# Substitutions in an antibody Fv modelled against a C-type lysozyme inhibitor domain-containing protein

The target was a C-type lysozyme inhibitor domain-containing protein from Alphaproteobacteria: MNHRQAAIFAVVLVAGTLAGRSQASAQSTFRNYRCADGTQFIVGFFQYDSRAHLQLDGKAVTLLKRLTVSGSRYSGGGVTLRITKAGLATLKHATRPATACELA

The starting Fv, numbered sequentially along each chain, was: VH: QVQLVQSGAEVKKPGSSVKVSCKASGYTFSISAISWVRQAPGQGLEYLGIIYPIFDVTNYNEKFKGRVTITADKSTSTAYMELSSLRSEDTAVYYCARSEVSSRIVLQPFDVWGQGTMVTVSS VL: DVVMTQSPLSLPVTLGQPASISCRSSQSLVDSNGNTFLYWFQQRPGQSPRRLIYEASKRDSGVPDRFSGSGSGTDFTLKISRVEAEDVGVYYCMQSIGKSYTFGQGTKLEIK

All structures and substitution effects were inferred from computational predictions, not measured.

## Heavy-chain D56->V and light-chain D31->T

Heavy-chain D56 grazed target A60, and light-chain D31 grazed target A26. Replacing both left predicted stability essentially unchanged, so the starting Fv remained the current lead. The pose shifted and neither new residue held a contact, suggesting that these aspartates contributed little here.

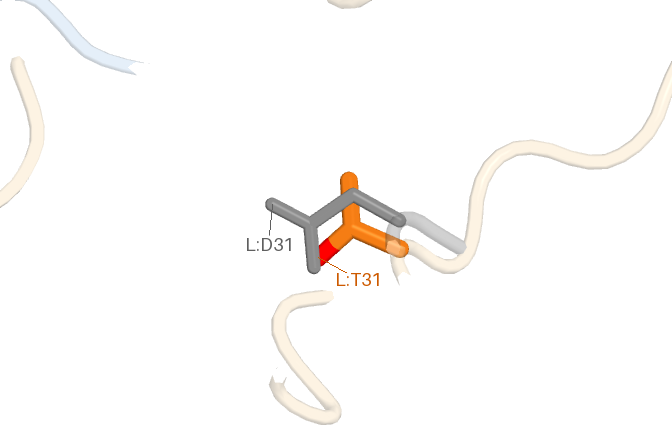
Light-chain D31->T, with the old side chain (gray) overlaid on the new (orange) and no target residue (blue in other close-ups) near enough to draw. The close-ups each come from a single predicted structure, whose polar contacts are dashed; the discussion ignores those that don't recur across predictions.

## Heavy-chain I105->N and light-chain Y101->H

Heavy-chain I105 lay against target T29 and shared a backbone hydrogen bond with F30, while light-chain Y101 brushed target Q27. The candidate was predicted to be neutral and was not kept. N105 only skimmed target T29 and F30, and H101 skimmed target Q47, so the isoleucine's packing appeared dispensable.

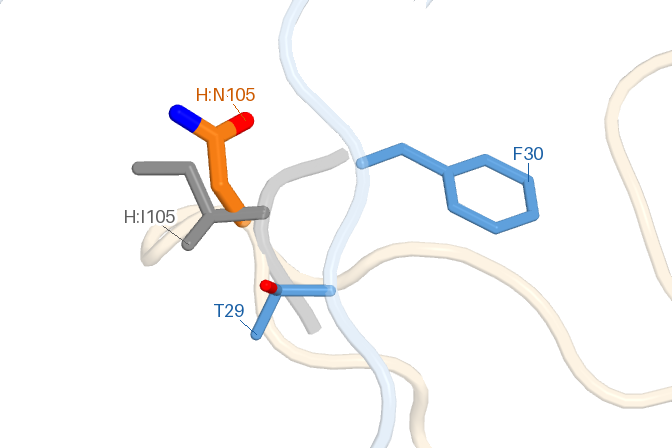
Heavy-chain I105->N with target T29 and F30.

## Heavy-chain R104->F and light-chain K99->H

Heavy-chain R104 lightly touched target F30, and light-chain K99 rested on target Y48. Predicted stability hardly moved, and the current lead stood. F104 found no lasting contact, whereas H99 formed a backbone hydrogen bond with target A26. Gains around target S25 and A26 may have offset the lost Y48 packing.

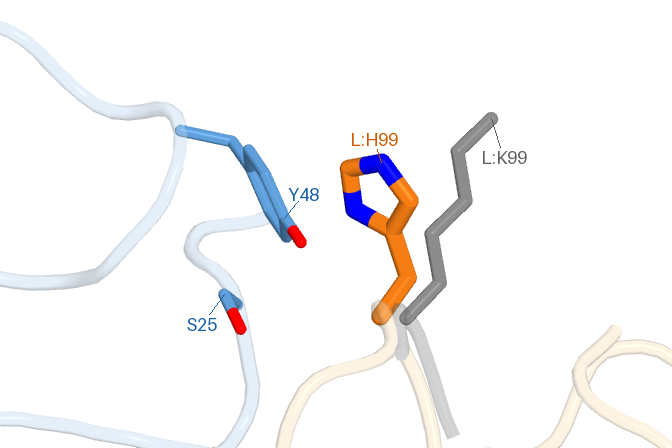
Overlay of light-chain K99->H with target S25 and Y48.

## Heavy-chain I54->L and F55->Y

In CDR-H2, I54 contacted target I42 and Q55, while F55 sat among target F30, I42, V43, G44, F46, H53 and L54. This pair was predicted to destabilize the complex and was dropped. L54 lost target I42, and Y55 lost target V43 while hydrogen-bonding to the I42 backbone. This largely hydrophobic strand surface may be sensitive to altered branching, an added hydroxyl, or both.

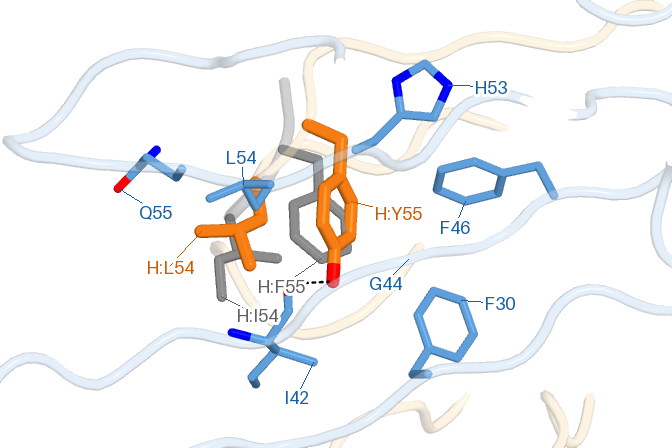
Heavy-chain I54->L and F55->Y with target F30, I42, G44, F46, H53, L54 and Q55.

## Heavy-chain V101->Y and I105->G

In CDR-H3, V101 leaned on target F30, and I105 met target T29 and the F30 backbone. Together the substitutions were predicted to stabilize the complex, and this candidate became the current lead. Y101 spanned target S28, T29 and F30 and hydrogen-bonded to S28, while G105 kept the backbone bond. New heavy-chain contacts with target S25, A26 and Q27 may also have helped, although neither substitution could be credited alone.

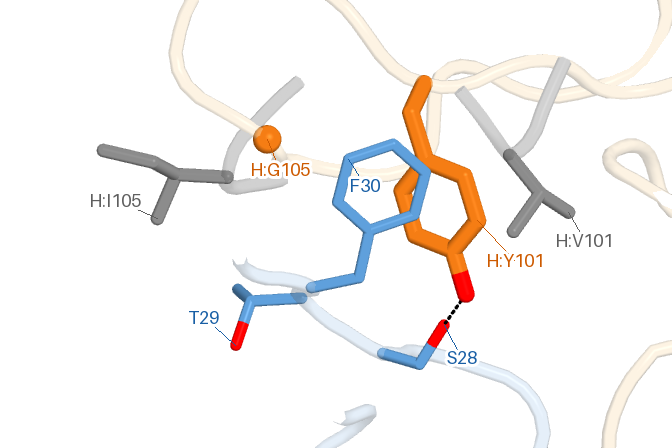
Overlay of heavy-chain V101->Y and I105->G with target S28, T29 and F30.

## Heavy-chain Y52->E and Y101->Q

Heavy-chain Y52 hydrogen-bonded to target A26 and S28 and packed against S28 and F46; heavy-chain Y101 covered target S28 through F30. The prediction was a less stable complex, so both tyrosines stayed. E52 lost the A26 bond, and Q101 retained only F30. Reduced aromatic coverage, or a charge beside target F30 and F46, was plausibly responsible.

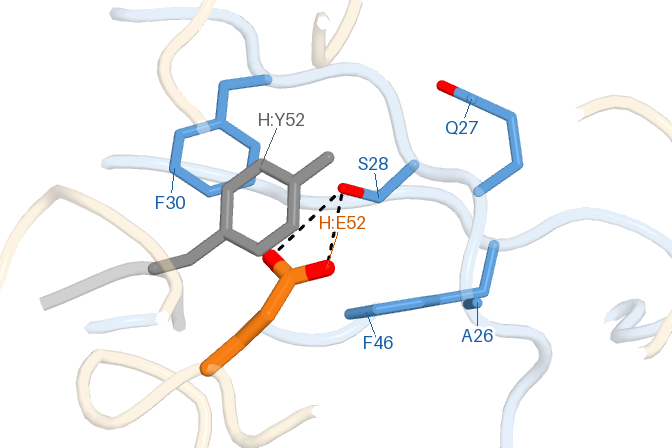
Heavy-chain Y52->E with target A26, Q27, S28, F30 and F46.

## Heavy-chain D56->G and light-chain K99->D

In the current lead, heavy-chain D56 rested against target A60, and light-chain K99 bonded backbone to backbone with target A26. Predicted to destabilize the complex, these substitutions were discarded. D99 kept that bond and reached target Y48, but G56 held no contact. Lost packing or a more flexible CDR-H2 may have contributed, as may the charge reversal.

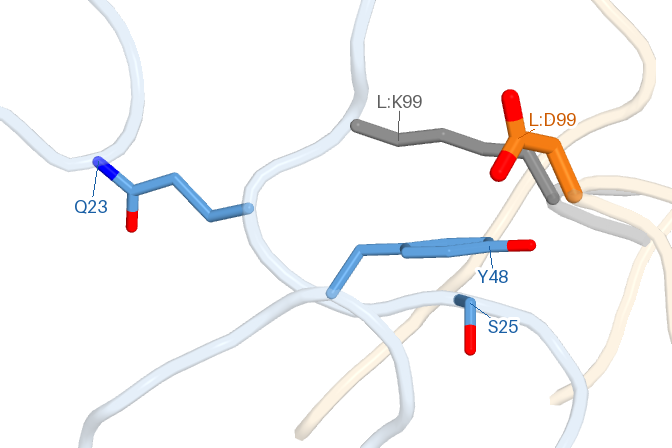
Light-chain K99->D with target Q23, S25 and Y48.

## Heavy-chain G105->H and light-chain I97->T

Heavy-chain G105 bonded to the target F30 backbone, and light-chain I97 grazed target Q47 and Y48. No clear change in stability was predicted, and the current lead was retained. In a shifted pose, H105 preserved the bond and the T97 backbone gained one to target Q47, perhaps balancing bonds lost at target A24 and A26.

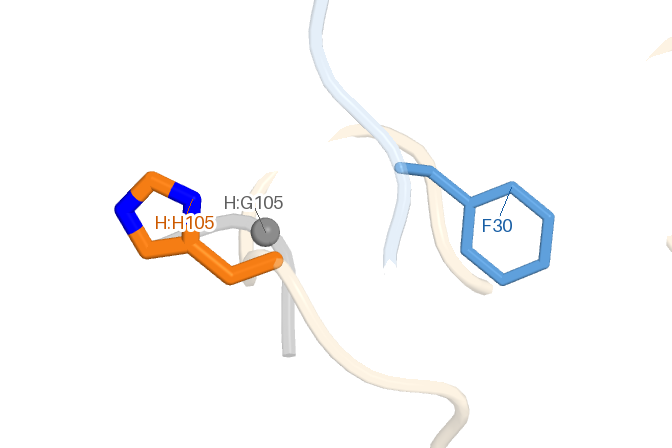
Heavy-chain G105->H with target F30.

## Heavy-chain D56->T and light-chain Y101->R

Heavy-chain D56 contacted target A60, while light-chain Y101 packed against target A26 and bonded to its backbone. The candidate was predicted to destabilize the complex severely and was rejected. T56 lost contact, R101 bonded to target Q47 instead, and the pose moved, breaking heavy-chain hydrogen bonds to target A24, A26 and Q55. That widespread disruption probably outweighed the new contacts.

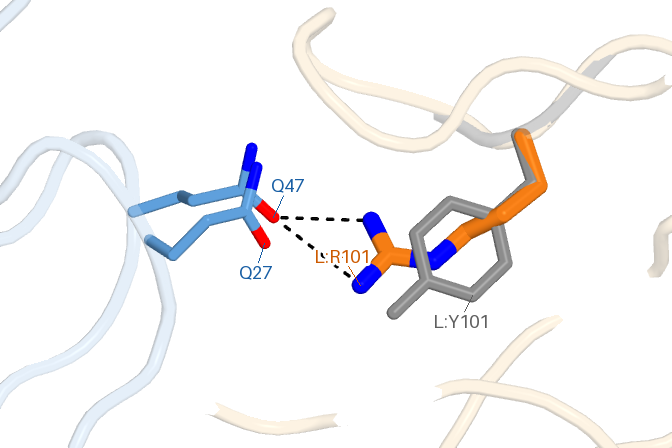
Overlay of light-chain Y101->R with target Q27 and Q47.

## Light-chain S32->D and K99->E

Light-chain S32 had no persistent target contact, whereas K99 shared a backbone bond with target A26. Destabilization was predicted, and neither substitution was kept. D32 remained unengaged and E99 settled against target Y48. The pose shifted and shed contacts with target A24 through A26, a likely source of the penalty.

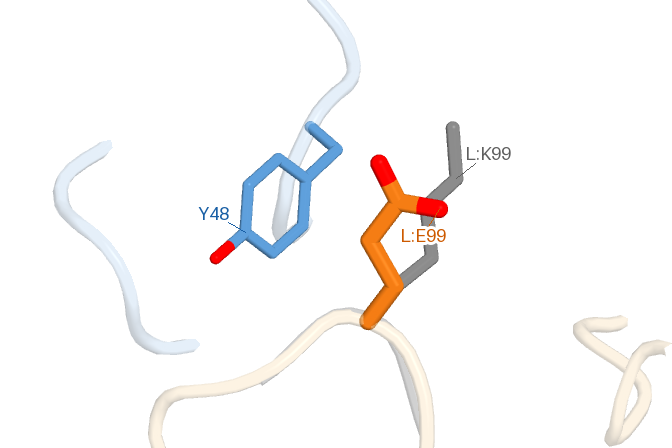
Overlay of light-chain K99->E with target Y48.

## Heavy-chain G105->F and light-chain F37->Y

Heavy-chain G105 bonded to target F30, and light-chain F37 lay against target Q27. These changes were predicted to destabilize the complex, leaving the current lead in place. Although the pose shifted, both interactions survived, so the contacts did not explain the result.

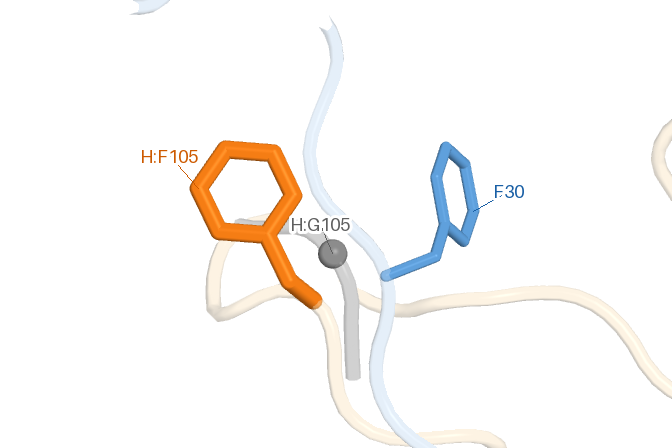
Heavy-chain G105->F with target F30.

## Heavy-chain V106->L and light-chain G98->E

Heavy-chain V106 packed against target T29, and light-chain G98 only brushed target Y48. The pair was predicted to stabilize the complex and was carried forward as the current lead. L106 merely skimmed target S28 and T29, but E98 hydrogen-bonded to target Y48. In the shifted pose, heavy-chain Y52 and F55 regained target F30, and heavy-chain I31 reached target I42. The added bond and hydrophobic packing plausibly outweighed losses at target A24, A26 and S28.

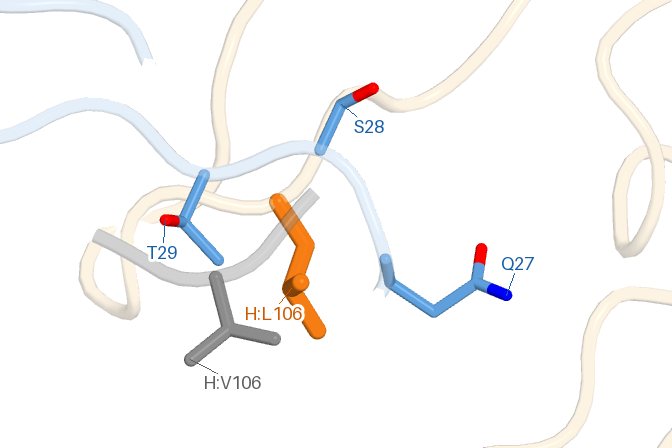
Heavy-chain V106->L with target Q27, S28 and T29.

## Heavy-chain D56->L and V57->W

Heavy-chain D56 now grazed target A60, while V57 sat against target F46 and H53. A large destabilization was predicted, and the candidate was dropped. L56 held no contact, whereas W57 kept both neighbors and bonded to target D49. The contacts did not account for so large a loss, though the added bulk may have strained CDR-H2.

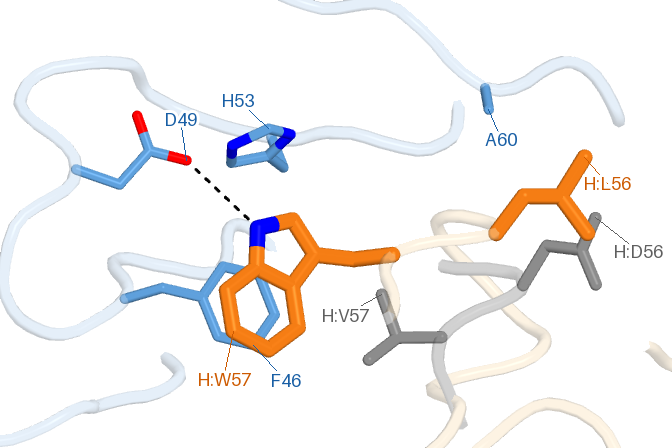
Heavy-chain D56->L and V57->W with target F46, D49, H53 and A60.

## Heavy-chain G105->A and light-chain F37->Y

Heavy-chain G105 still bonded to target F30, and light-chain F37 still met target Q27. The complex was predicted to be about as stable, so the current lead stayed. A105 lightly touched target T29 and F30, and Y37 kept its packing. This hinted that phenylalanine at heavy-chain 105 caused the earlier penalty, although the backgrounds differed.

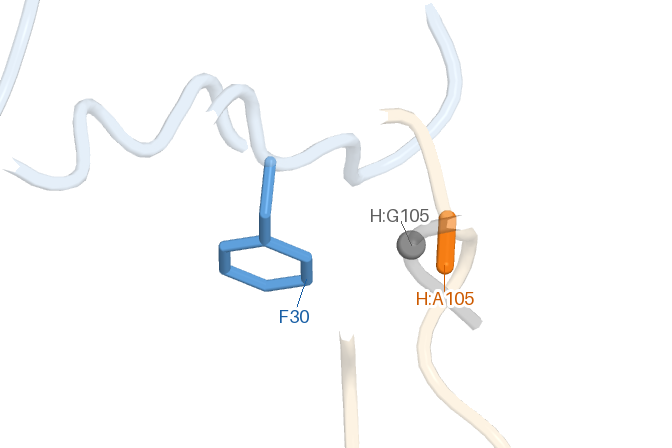
Heavy-chain G105->A with target F30.

## Heavy-chain Y101->V and light-chain S100->P

Heavy-chain Y101 now packed only against target F30, and light-chain S100 lacked a lasting contact. The predicted effect was negligible, and neither change was adopted. V101 also reached F30 and P100 stayed unengaged, suggesting that the tyrosine ring was unnecessary in this pose.

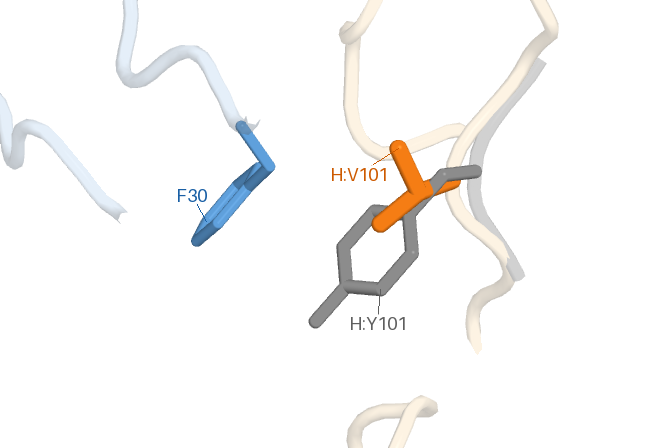
Heavy-chain Y101->V with target F30.

## Heavy-chain Y101->I and light-chain K99->Y

Heavy-chain Y101 contacted target F30; light-chain K99 rested on target Y48 and bonded through its backbone to target Q47. Stabilization was predicted, making this candidate the current lead. Both new residues preserved those contacts, and light-chain I97 gained packing against target Q27. An aromatic neighbor may have suited Y48, or isoleucine may have fitted F30 better; the two effects were not separated.

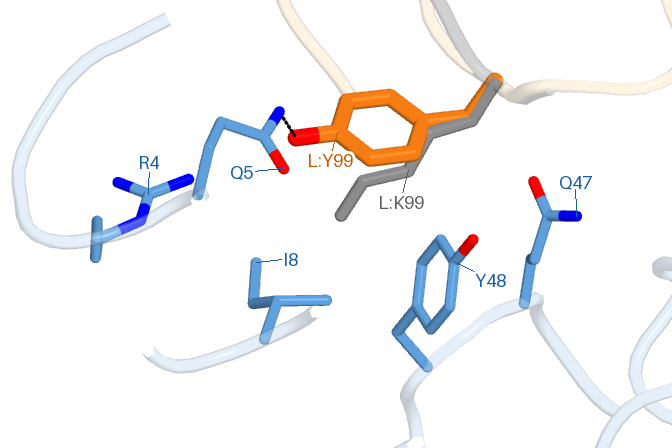
Overlay of light-chain K99->Y with target R4, Q5, I8, Q47 and Y48.

## Heavy-chain I101->V and light-chain Y99->E

Heavy-chain I101 lay against target F30, and light-chain Y99 engaged target Q47 and Y48. The substitutions were predicted neither to stabilize nor to destabilize the complex appreciably, and were not kept. V101 retained F30, while E99 exchanged Y48 packing for hydrogen bonds to target S28, apparently an even trade.

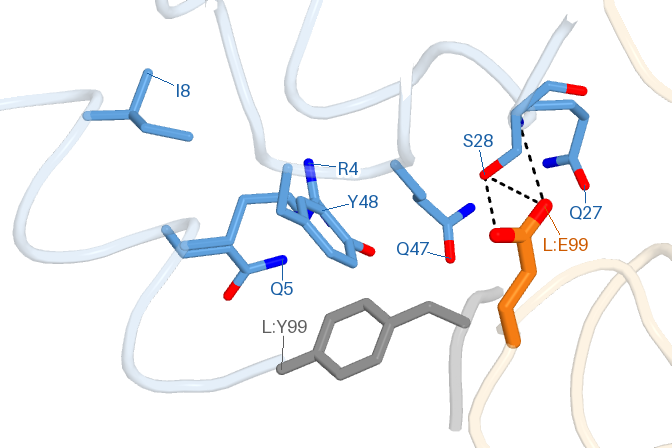
Light-chain Y99->E with nearby target residues, including Q27, S28, Q47 and Y48.

## Heavy-chain V101->I, I105->G and V106->L with light-chain G98->E and K99->Y

The best design overall carried these substitutions and was predicted to form a far more stable complex than the starting Fv, with a confidently modelled interface.

Its sequence was: VH: QVQLVQSGAEVKKPGSSVKVSCKASGYTFSISAISWVRQAPGQGLEYLGIIYPIFDVTNYNEKFKGRVTITADKSTSTAYMELSSLRSEDTAVYYCARSEISSRGLLQPFDVWGQGTMVTVSS VL: DVVMTQSPLSLPVTLGQPASISCRSSQSLVDSNGNTFLYWFQQRPGQSPRRLIYEASKRDSGVPDRFSGSGSGTDFTLKISRVEAEDVGVYYCMQSIEYSYTFGQGTKLEIK

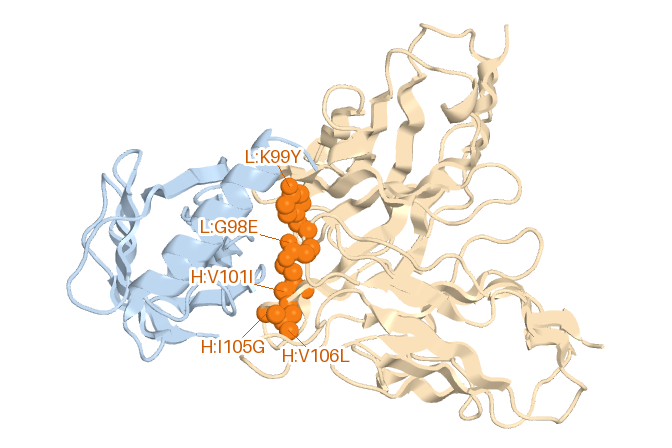
The final complex, with the target pale blue, the binder pale orange and side chains differing from the start as orange spheres.

The predictions favored a hydrophobic CDR-H2 against the target's strands: heavy-chain F55 at the center, I54 on target I42 and Q55, Y52 on target F30 and F46, and a compact V57 on target F46 and H53. Target F30 also took hydrophobic packing from heavy-chain 101, where isoleucine, valine and tyrosine all served, and a backbone hydrogen bond from heavy-chain 105, where glycine sufficed.

At the target's loops, the favored design placed light-chain D31, F37 and I97 around target Q27 and offered backbone bonds from light-chain 97 and 99 to target Q47. Target Y48 received a hydrogen-bonding glutamate at light-chain 98 and packing from tyrosine at the more tolerant light-chain 99.

With the caveat that substitutions came in pairs, the predictions argued against reshaping heavy-chain 54 and 55, enlarging heavy-chain 56 and 57 together, placing phenylalanine at heavy-chain 105, or exchanging heavy-chain Y52 or light-chain Y101 for the charged residues tried. They generally favored preserving the hydrophobic fit over gaining a hydrogen bond at its expense.